# Tuning a nanobody against a MarR family regulator

The target is a DNA-binding MarR family transcriptional regulator from Pseudorhizobium flavum, and the binder is a 117-residue nanobody (VHH).

Target sequence: MPDDVRISGPVMLVLSALGATRNGICGNEILLTTGLDSGSLDPVLTQLERDGWVESDWEDIDPSELERPKRRLYALSDLGRSKTEQLLANLFQFAG

Starting nanobody: EVQLVESGGGLVQPGGSLRLSCVGSGRTSGILIVGWYRQAPGQEPEFLARIFVIGTTQYADSVKGRFTISRDLAKSTVYLQMDYLKPEDTAVYYCNAKIFGDDDGAWGQGTQVTVSS

A model of the two together, with the target as the first chain:
């Protein structure tokens, strides 16, 4: 079973959105930032979480205060950040 | 540390065009996303457009079809081409960079765009 994430355009968009913050962001914020639809985003998050690049947890908020349910927040793990840094180094050797 | 400087703002008549520039300096290799925002007096900041490190772009519905974001990587510059400008586009325009591993990112100082006859 492969241990590495297959790198595609949608994967890179999601990594860019998550890499831009150390705080968690919800799936809807990822959709809005990347322009992906949910059918494209869900498999990417599932794969990244399965491979240990992404972690998720419920936000620490009382939903009755905001009159909405809690949202699932996603963030890069330490592994995910390390792997993303490697990918960016390869991209930027021609940008700089 | 990344520094951003906007330029290209000014006074233009309705229907006119402007091209804004956002020039980056410093450790620009960590930039993941560059975006344009604007703020008119008494209003909240408004997202306009962004470009990802892989080249993908996204636009707010309010400017889609009139504004175009682009970049020149060799010059570390991101552009916002603004066509068919309206008085409602009057605002200070800012560029922002989201930087890998830096929650603060970077903001430019802003450039004024005034659309008036």
């Amino acid at each position: 079973m492969p241990d590495d994430v297959r790198i595609s355009g949608p994967v890179m968009l999601v990594l860019s959105a998550l890499g831009a913050t150390r705080n968690g962001i919800c799936g809807n914020e990822i959709l809005l930032t990347t322009g992906l639809d949910s059918g494209s985003l869900d498999p990417v998050l599932t794969q990244l979480e399965r491979d240990g690049w992404v972690e998720s947890d419920w936000e620490d908020i009382d939903p009755s205060e905001l009159e909405r349910p809690k949202r699932r927040l996603y963030a890069l793990s330490d592994l995910g950040r390390s792997k993303t840094e490697q990918l960016l180094a390869n991209l930027f050797q021609f940008a700089g | 540390e990344v520094q951003l400087v906007e330029s290209g703002g000014g006074l233009v008549q309705p229907g006119g065009s402007l091209r804004l520039s956002c020039v980056g300096s410093g450790r620009t290799s960590g930039i993941l996303i560059v975006g344009w925002y604007r703020q008119a007096p008494g209003q909240e900041p408004e997202f306009l457009a962004r470009i990802f490190v892989i080249g993908t772009t996204q636009y707010a519905d309010s400017v889609k079809g009139r504004f175009t974001i682009s970049r020149d990587l060799a010059k570390s510059t991101v552009y916002l081409q603004m066509d068919y400008l309206k008085p409602e586009d009057t605002a200070v325009y800012y560029c922002n960079a989201k930087i890998f591993g830096d929650d603060d990112g970077a903001w430019g100082q802003g450039t004024q765009v005034t659309v008036s006859s």

Every structure and binding outcome here comes from computation, and nothing has been measured. Residues are numbered sequentially along each chain, without an antibody numbering scheme.

The site is mostly helical. On the target, it includes a stretch from G9 to G19, loop residues A20 and R22, a patch from L32 to G35, and a stretch from R81 to A95. All three of the nanobody's binding loops, CDR1 to CDR3, reach this surface. Each variant is built on the current lead, the best design so far, and compared with it. Swaps always refer to the binder.

## 1. F52Y

Binder F52, in CDR2, rests against target L13, S16, T33 and T34. With F52Y, the binder is predicted to end up binding far worse, and no reliable pose emerges. Tyrosine adds only a hydroxyl, which suggests that this spot lacks either room or a partner for a polar tip on the ring.

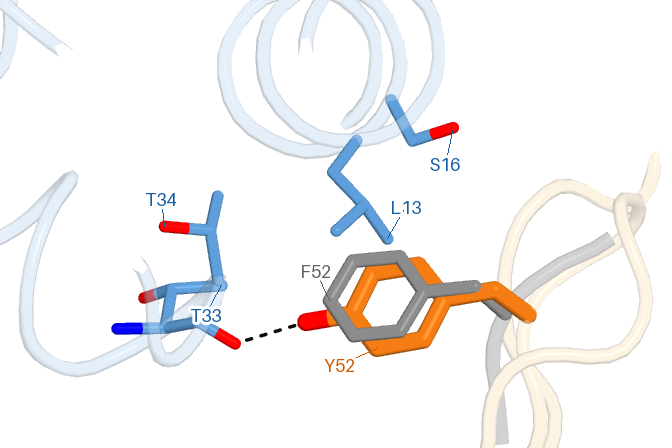
F52Y beside target L13, S16, T33 and T34, with the old side chain gray, the new one orange and target residues blue. Each close-up shows one of several predicted models, with close polar atoms joined by dashes; the text goes by what most predictions agree on, which may be fewer bonds.

## 2. F52M

Methionine now replaces the same ring between target L13 and T34. F52M likely makes the binder looser than the current lead, and its placement is uncertain. Being hydrophobic seems insufficient here: a flexible, unbranched chain may fill the space poorly.

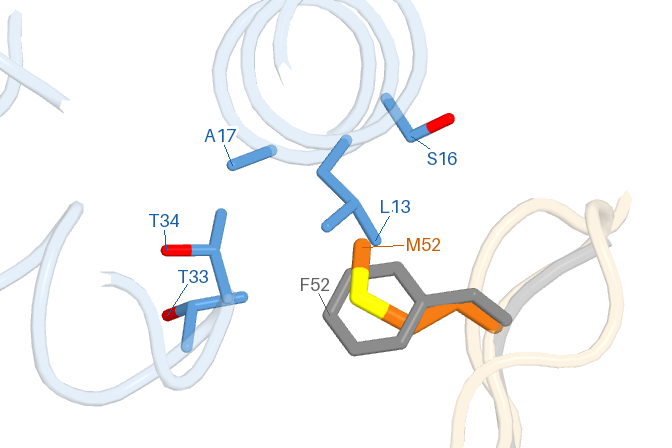
F52M with target L13, S16, A17, T33 and T34.

## 3. D103R

Binder D103, in CDR3, touches target T21 and R22 and hydrogen-bonds to the backbone of R22. Predicted affinity after D103R stands below that of the current lead. There is no dependable pose to inspect, but a long positive side chain could be repelled by target R22.

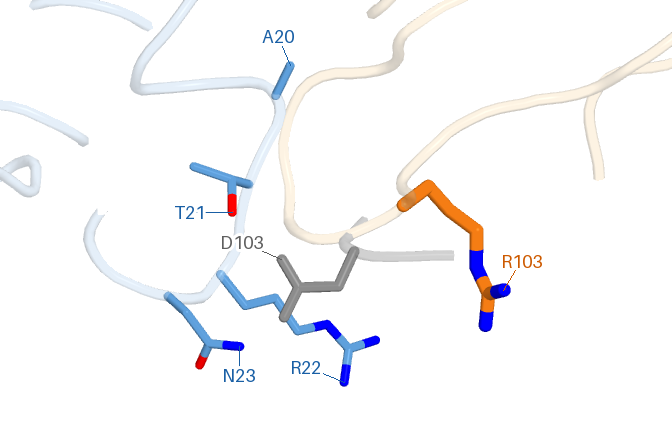
D103R near target A20, T21, R22 and N23.

## 4. G101N

Binder G101, also in CDR3, has no side chain and hydrogen-bonds to target R22 through its backbone. In silico, G101N should raise affinity for the target.

N101 forms a backbone-to-backbone hydrogen bond with target G19, lies against R22 and hydrogen-bonds to R81. A small polar side chain plausibly helps secure the loop among these arginines. This variant becomes the current lead.

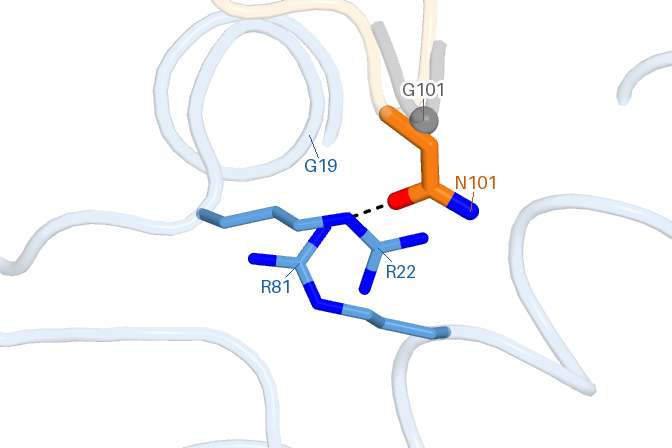
G101N with target G19, R22 and R81.

## 5. I99L, N101W and D103V

These swaps all fall in CDR3. Binder I99 grazes target G19 and A20, N101 bonds to G19 and R81, and D103 bonds to T21 and the R22 backbone. With the three together, the binder is expected to bind worse.

L99 remains peripheral. W101 keeps the G19 bond, adds a backbone bond to target R22 and spreads over T21, R22, L76 and R81, but loses the R81 hydrogen bond. V103 only leans on R22, and binder I54 leaves target G9. The extra packing may not repay the lost polar bonds, though no single swap can be blamed.

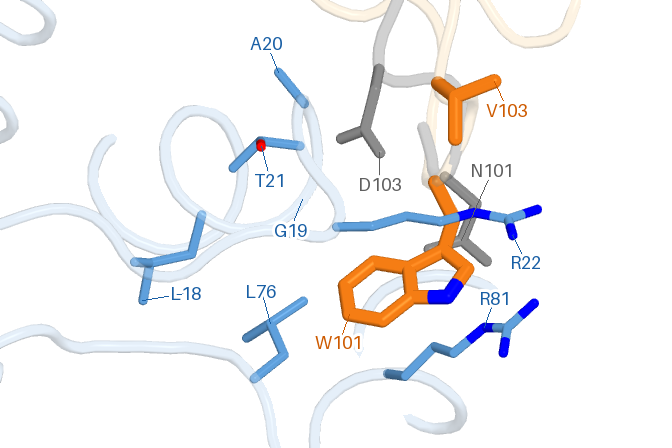
N101W and D103V among target G19, A20, T21, R22, L76 and R81.

## 6. S29F

Binder S29, in CDR1, sits against target F92. S29F likely makes the binder much looser than the current lead, and the complex has no trustworthy pose. Pairing aromatic rings can be attractive, but this position may have too little room for one.

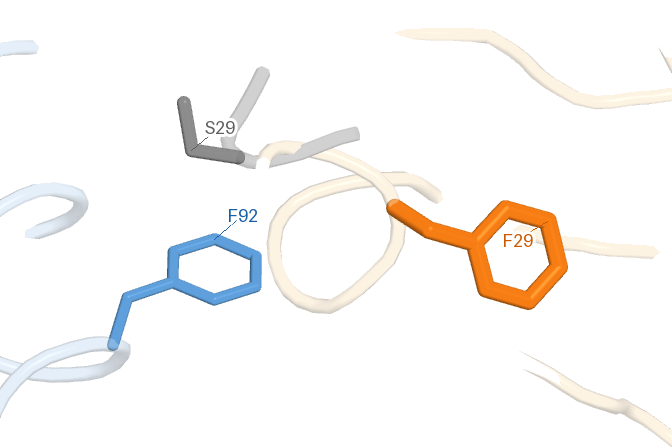
S29F beside target F92, with the variant laid onto the earlier design's pose.

## 7. N101T

Binder N101 touches target R22 and bonds to G19 and R81. Computed affinity after N101T falls below the current lead's.

T101 keeps all these interactions and even adds a backbone bond to target R22, so the contacts do not explain the drop. Threonine's branching near the backbone might suit this loop less well.

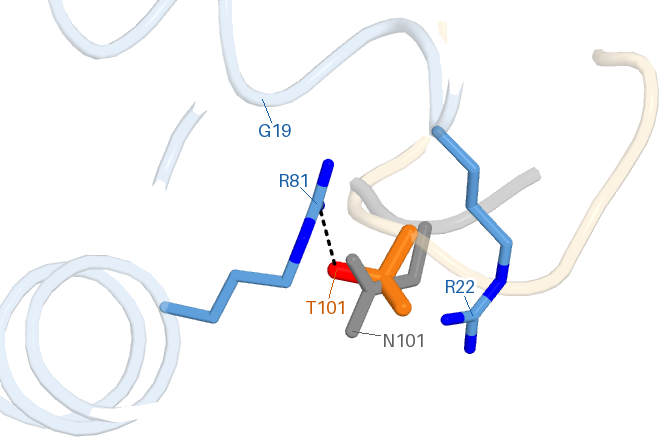
N101T with target G19, R22 and R81.

## 8. I33Y, I54V and N101F

Binder I33 in CDR1 touches target S16, I54 in CDR2 covers G9, M12 and L13, and N101 bonds to G19 and R81. In silico, these swaps together should leave affinity about unchanged.

Y33 extends to target A20 and T33, while the shorter V54 retains only M12. F101 keeps the G19 bond and gains a backbone bond to R22, but trades the R81 hydrogen bond for packing against L76 and R81. Binder Q58 also meets target G35. Gains and losses may cancel, and the current lead stays.

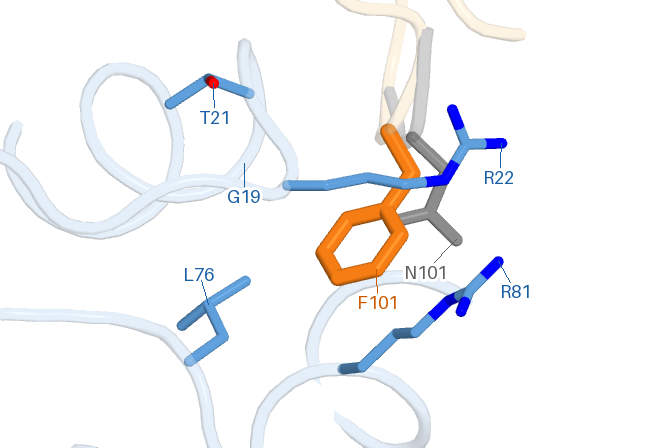
N101F with target G19, T21, R22, L76 and R81.

## 9. K98N

Binder K98, in CDR3, lies against target A20. As for K98N, the modelled binder ends up binding worse.

N98 still reaches A20, but binder N101 no longer rests on target R22. Lysine's long chain may help support the loop, so shortening it could disturb a neighbor.

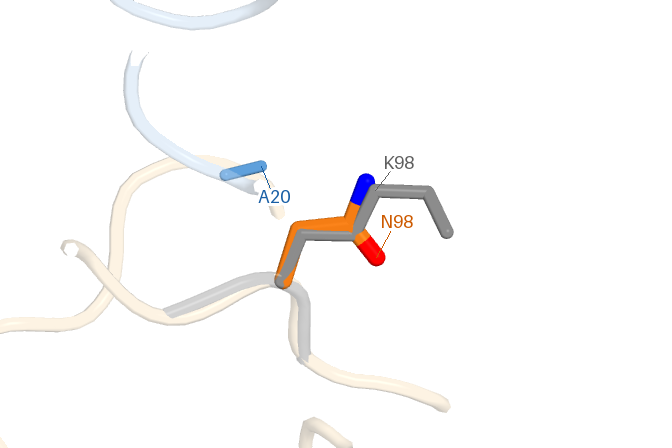
K98N beside target A20.

## 10. F100L

Binder F100, in CDR3, contacts target G19, R81, T84, E85 and L88. F100L likely makes the binder tighter than the current lead.

L100 keeps those contacts except R81. Elsewhere, binder R50 loses its bond to the target L32 backbone, and binder F52 leaves target T34. These losses do not explain an improvement, but a smaller hydrophobic side chain may settle more comfortably against the helix. L100 is carried forward alongside N101.

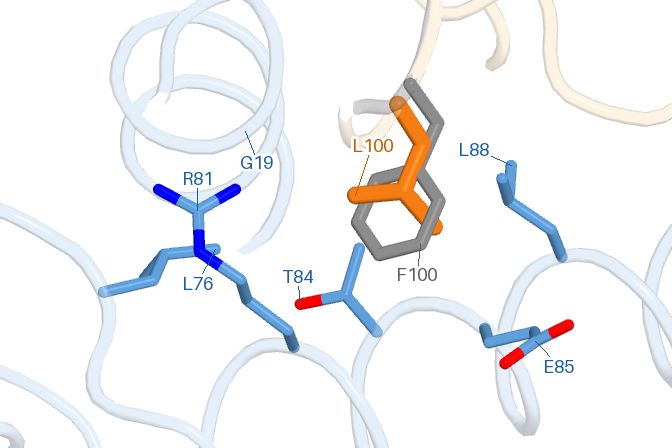
F100L among target G19, L76, R81, T84, E85 and L88.

## 11. T56L, N101F and D103S

Binder T56, in CDR2, touches target L13, while N101 bonds to G19 and R81, and D103 to T21 and R22. Predicted affinity after these swaps stands far below the current lead's, with no convincing pose.

The cause cannot be isolated. F101 appeared in the roughly neutral variant 8, so the other swaps or the changed surroundings may matter.

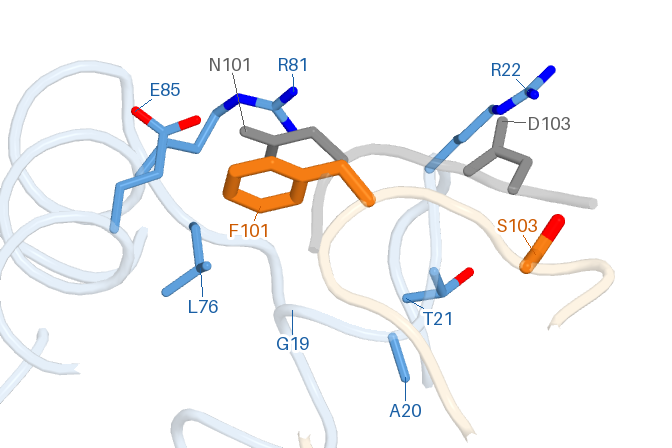
N101F and D103S near target G19, A20, T21, R22, R81 and E85.

## 12. G30R, Q58V and D103P

Binder G30, in CDR1, grazes target L88, and Q58, in CDR2, now only skims target L32 to G35. D103 bonds to target T21 and the R22 backbone. In silico, this combination should raise affinity.

R30 forms a salt bridge with target E85, V58 stays marginal, and P103 rests on R22 without aspartate's hydrogen bonds. Binder S29 regains target F92, and binder R50 recovers its bond to the target L32 backbone and packs against T33. The charge pair and a proline-stiffened loop are both plausible contributors, but their effects cannot be separated. All three swaps join the current lead.

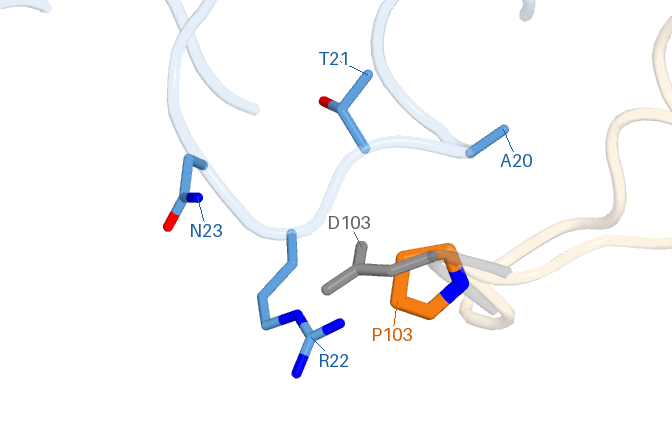
D103P near target A20, T21, R22 and N23.

## 13. F52I

In the current lead, binder F52 again touches target L13, S16, T33 and T34. With F52I, the binder is predicted to bind about as well as before.

I52 retains only target L13 and T34, so an aromatic ring appears dispensable. Taken with tyrosine and methionine, tried on an earlier lead, this suggests a preference for a nonpolar side chain with limited flexibility. F52 stays.

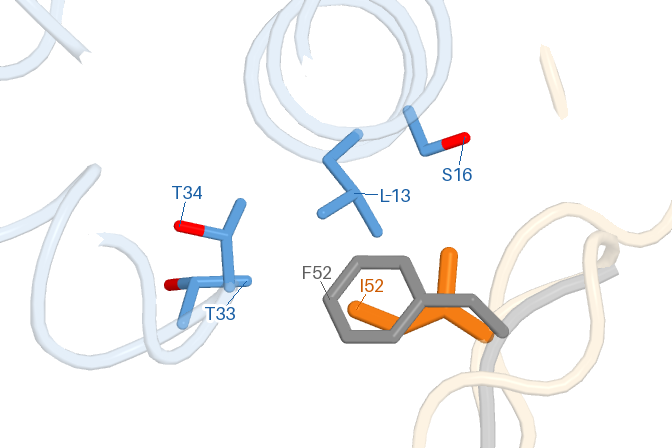
F52I with target L13, S16, T33 and T34.

## 14. I31M, L32S and D102I

In CDR1, binder I31 brushes target L88, and binder L32 nestles among target S16, G19, A20 and L88. D102, in CDR3, just reaches target A20. These swaps likely make the binder far looser, and no reliable pose is found.

Losing the well-packed leucine is the natural suspect, although this variant cannot establish that.

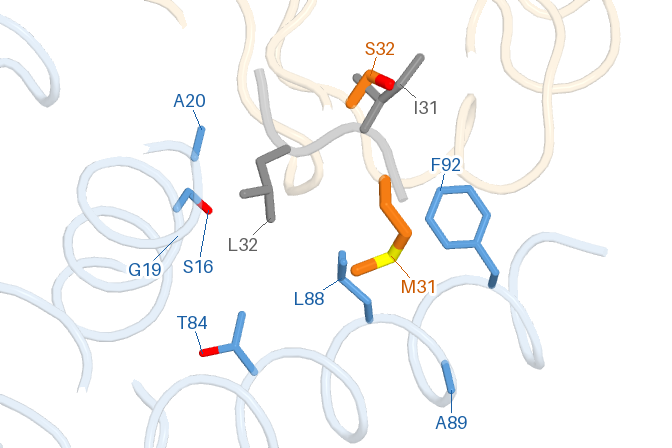
L32S and I31M near target S16, G19, A20, T84, L88 and F92, with the variant laid onto the earlier design's pose.

## 15. T28S, I31T and L32A

Within CDR1, binder T28 and I31 lightly touch target F92 and L88 respectively, while binder L32 spans target S16, G19, A20 and L88. Expected affinity after these swaps lies far below the current lead's.

S28 touches target A95 and bonds to its backbone, and T31 meets F94, but A32 retains only S16. Binder V53 loses target L88, while V58 gains T34. New contacts at the edge apparently cannot offset a thinner center.

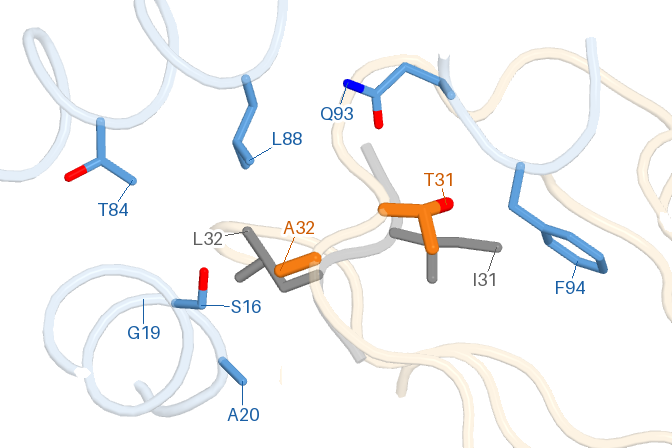
L32A and I31T near target S16, G19, A20, T84, L88 and F94.

## 16. L32N

Here binder L32, which contacts target S16, G19, A20 and L88, changes alone. In silico, L32N should lower affinity sharply.

N32 hydrogen-bonds to target S16 and its backbone but gives up G19, A20 and L88. Binder S29, I33 and V53 lose target F92, S16 and L88 respectively, though V58 gains T34. Asparagine is close to leucine in size, so the position probably needs hydrophobic packing that hydrogen bonds cannot replace. That also fits variants 14 and 15.

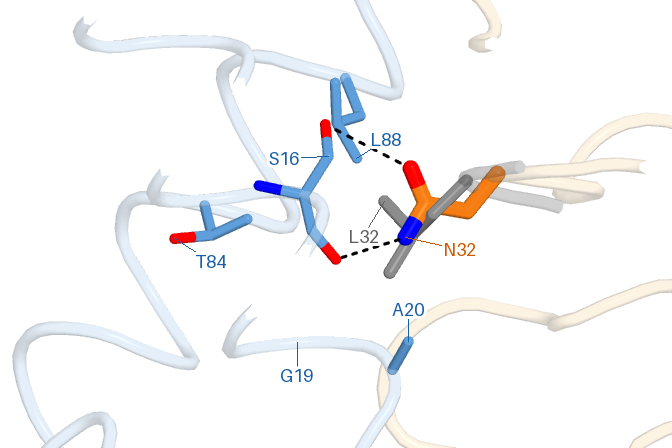
L32N with target S16, G19, A20, T84 and L88.

## 17. S29T, I33S and N101F

Binder S29 touches target F92, I33 touches S16, and N101 bonds to G19 and R81. With these swaps, the binder is predicted to bind far worse, and its pose is unresolved.

Reduced packing at binder position 33, crowding at 29 or loss of the bond to target R81 could each contribute.

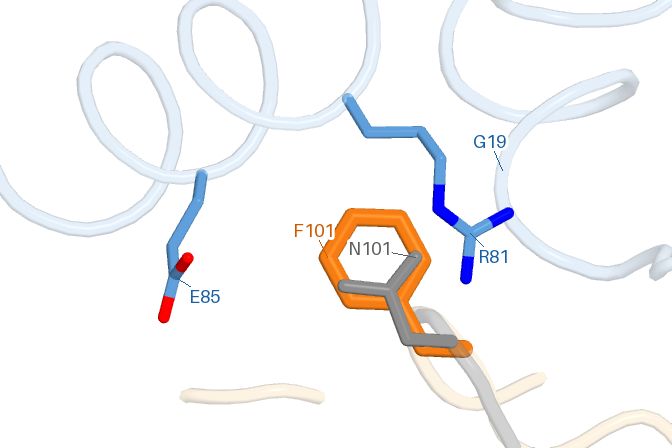
N101F near target G19, R81 and E85.

## 18. R50G, V53T and D104N

In CDR2, binder R50 bonds to the backbone of target L32 and T33, and V53 packs against target L88, L91 and F92. D104, in CDR3, has no lasting target contact. The combination likely makes the binder much looser, with no credible pose.

Glycine removes the side chain that reaches the target backbone, and threonine brings a hydroxyl to a hydrophobic patch. Either could be costly, but neither is tested alone.

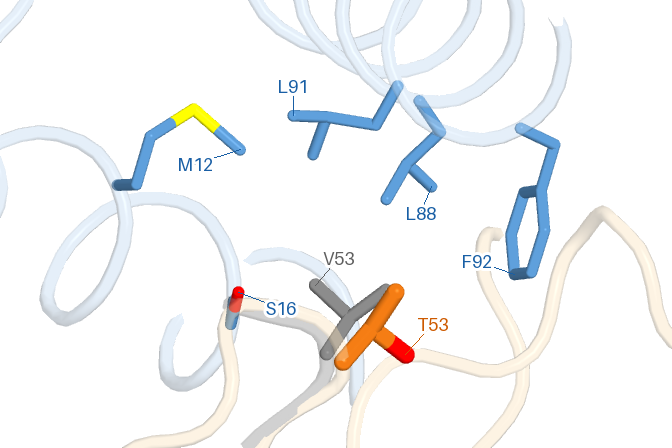
V53T with target M12, S16, L88, L91 and F92.

## What the predictions favor

The best design is variant 12, which carries G30R, Q58V, F100L, G101N and D103P. It has a confidently modelled interface and is predicted to bind far better than the starting nanobody.

Final sequence: EVQLVESGGGLVQPGGSLRLSCVGSGRTSRILIVGWYRQAPGQEPEFLARIFVIGTTVYADSVKGRFTISRDLAKSTVYLQMDYLKPEDTAVYYCNAKILNDPDGAWGQGTQVTVSS

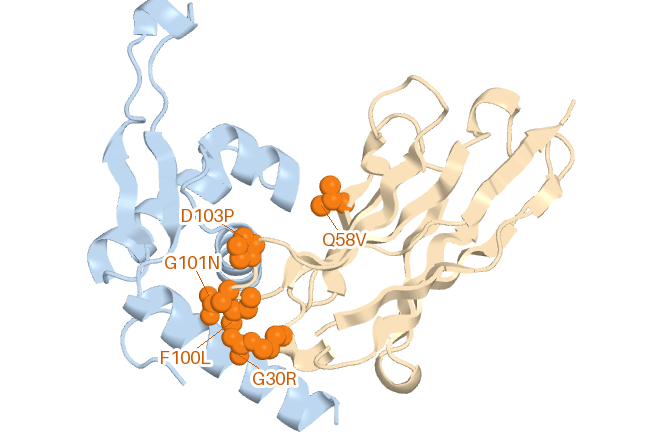
The final complex, with the target pale blue, the binder pale orange and side chains that differ from the start as orange spheres.

The predictions favor a hydrophobic center. Binder L32 fills the space among target S16, G19, A20 and L88, and leucine is preferred to phenylalanine at binder position 100, against target T84, E85 and L88. Binder position 52 takes phenylalanine or isoleucine against target L13 and T34. Binder V53 and I54 cover the nonpolar surfaces around target F92 and M12, though neither was changed alone.

Around that center, the favored design places polar groups beside specific partners: binder N101 at target G19 and R81, binder R50 at the backbone of target L32 and T33, and binder R30 at target E85. It keeps binder K98 against target A20 and has P103 against R22. R30 and P103 are supported only as part of a combination with V58.

On the binder, the predictions argue against small or polar residues at 32, tyrosine or methionine at 52, a bulky ring at 29, asparagine at 98, threonine at 101 and arginine at 103. Throughout, they favor well-fitted side chains over simply adding contacts.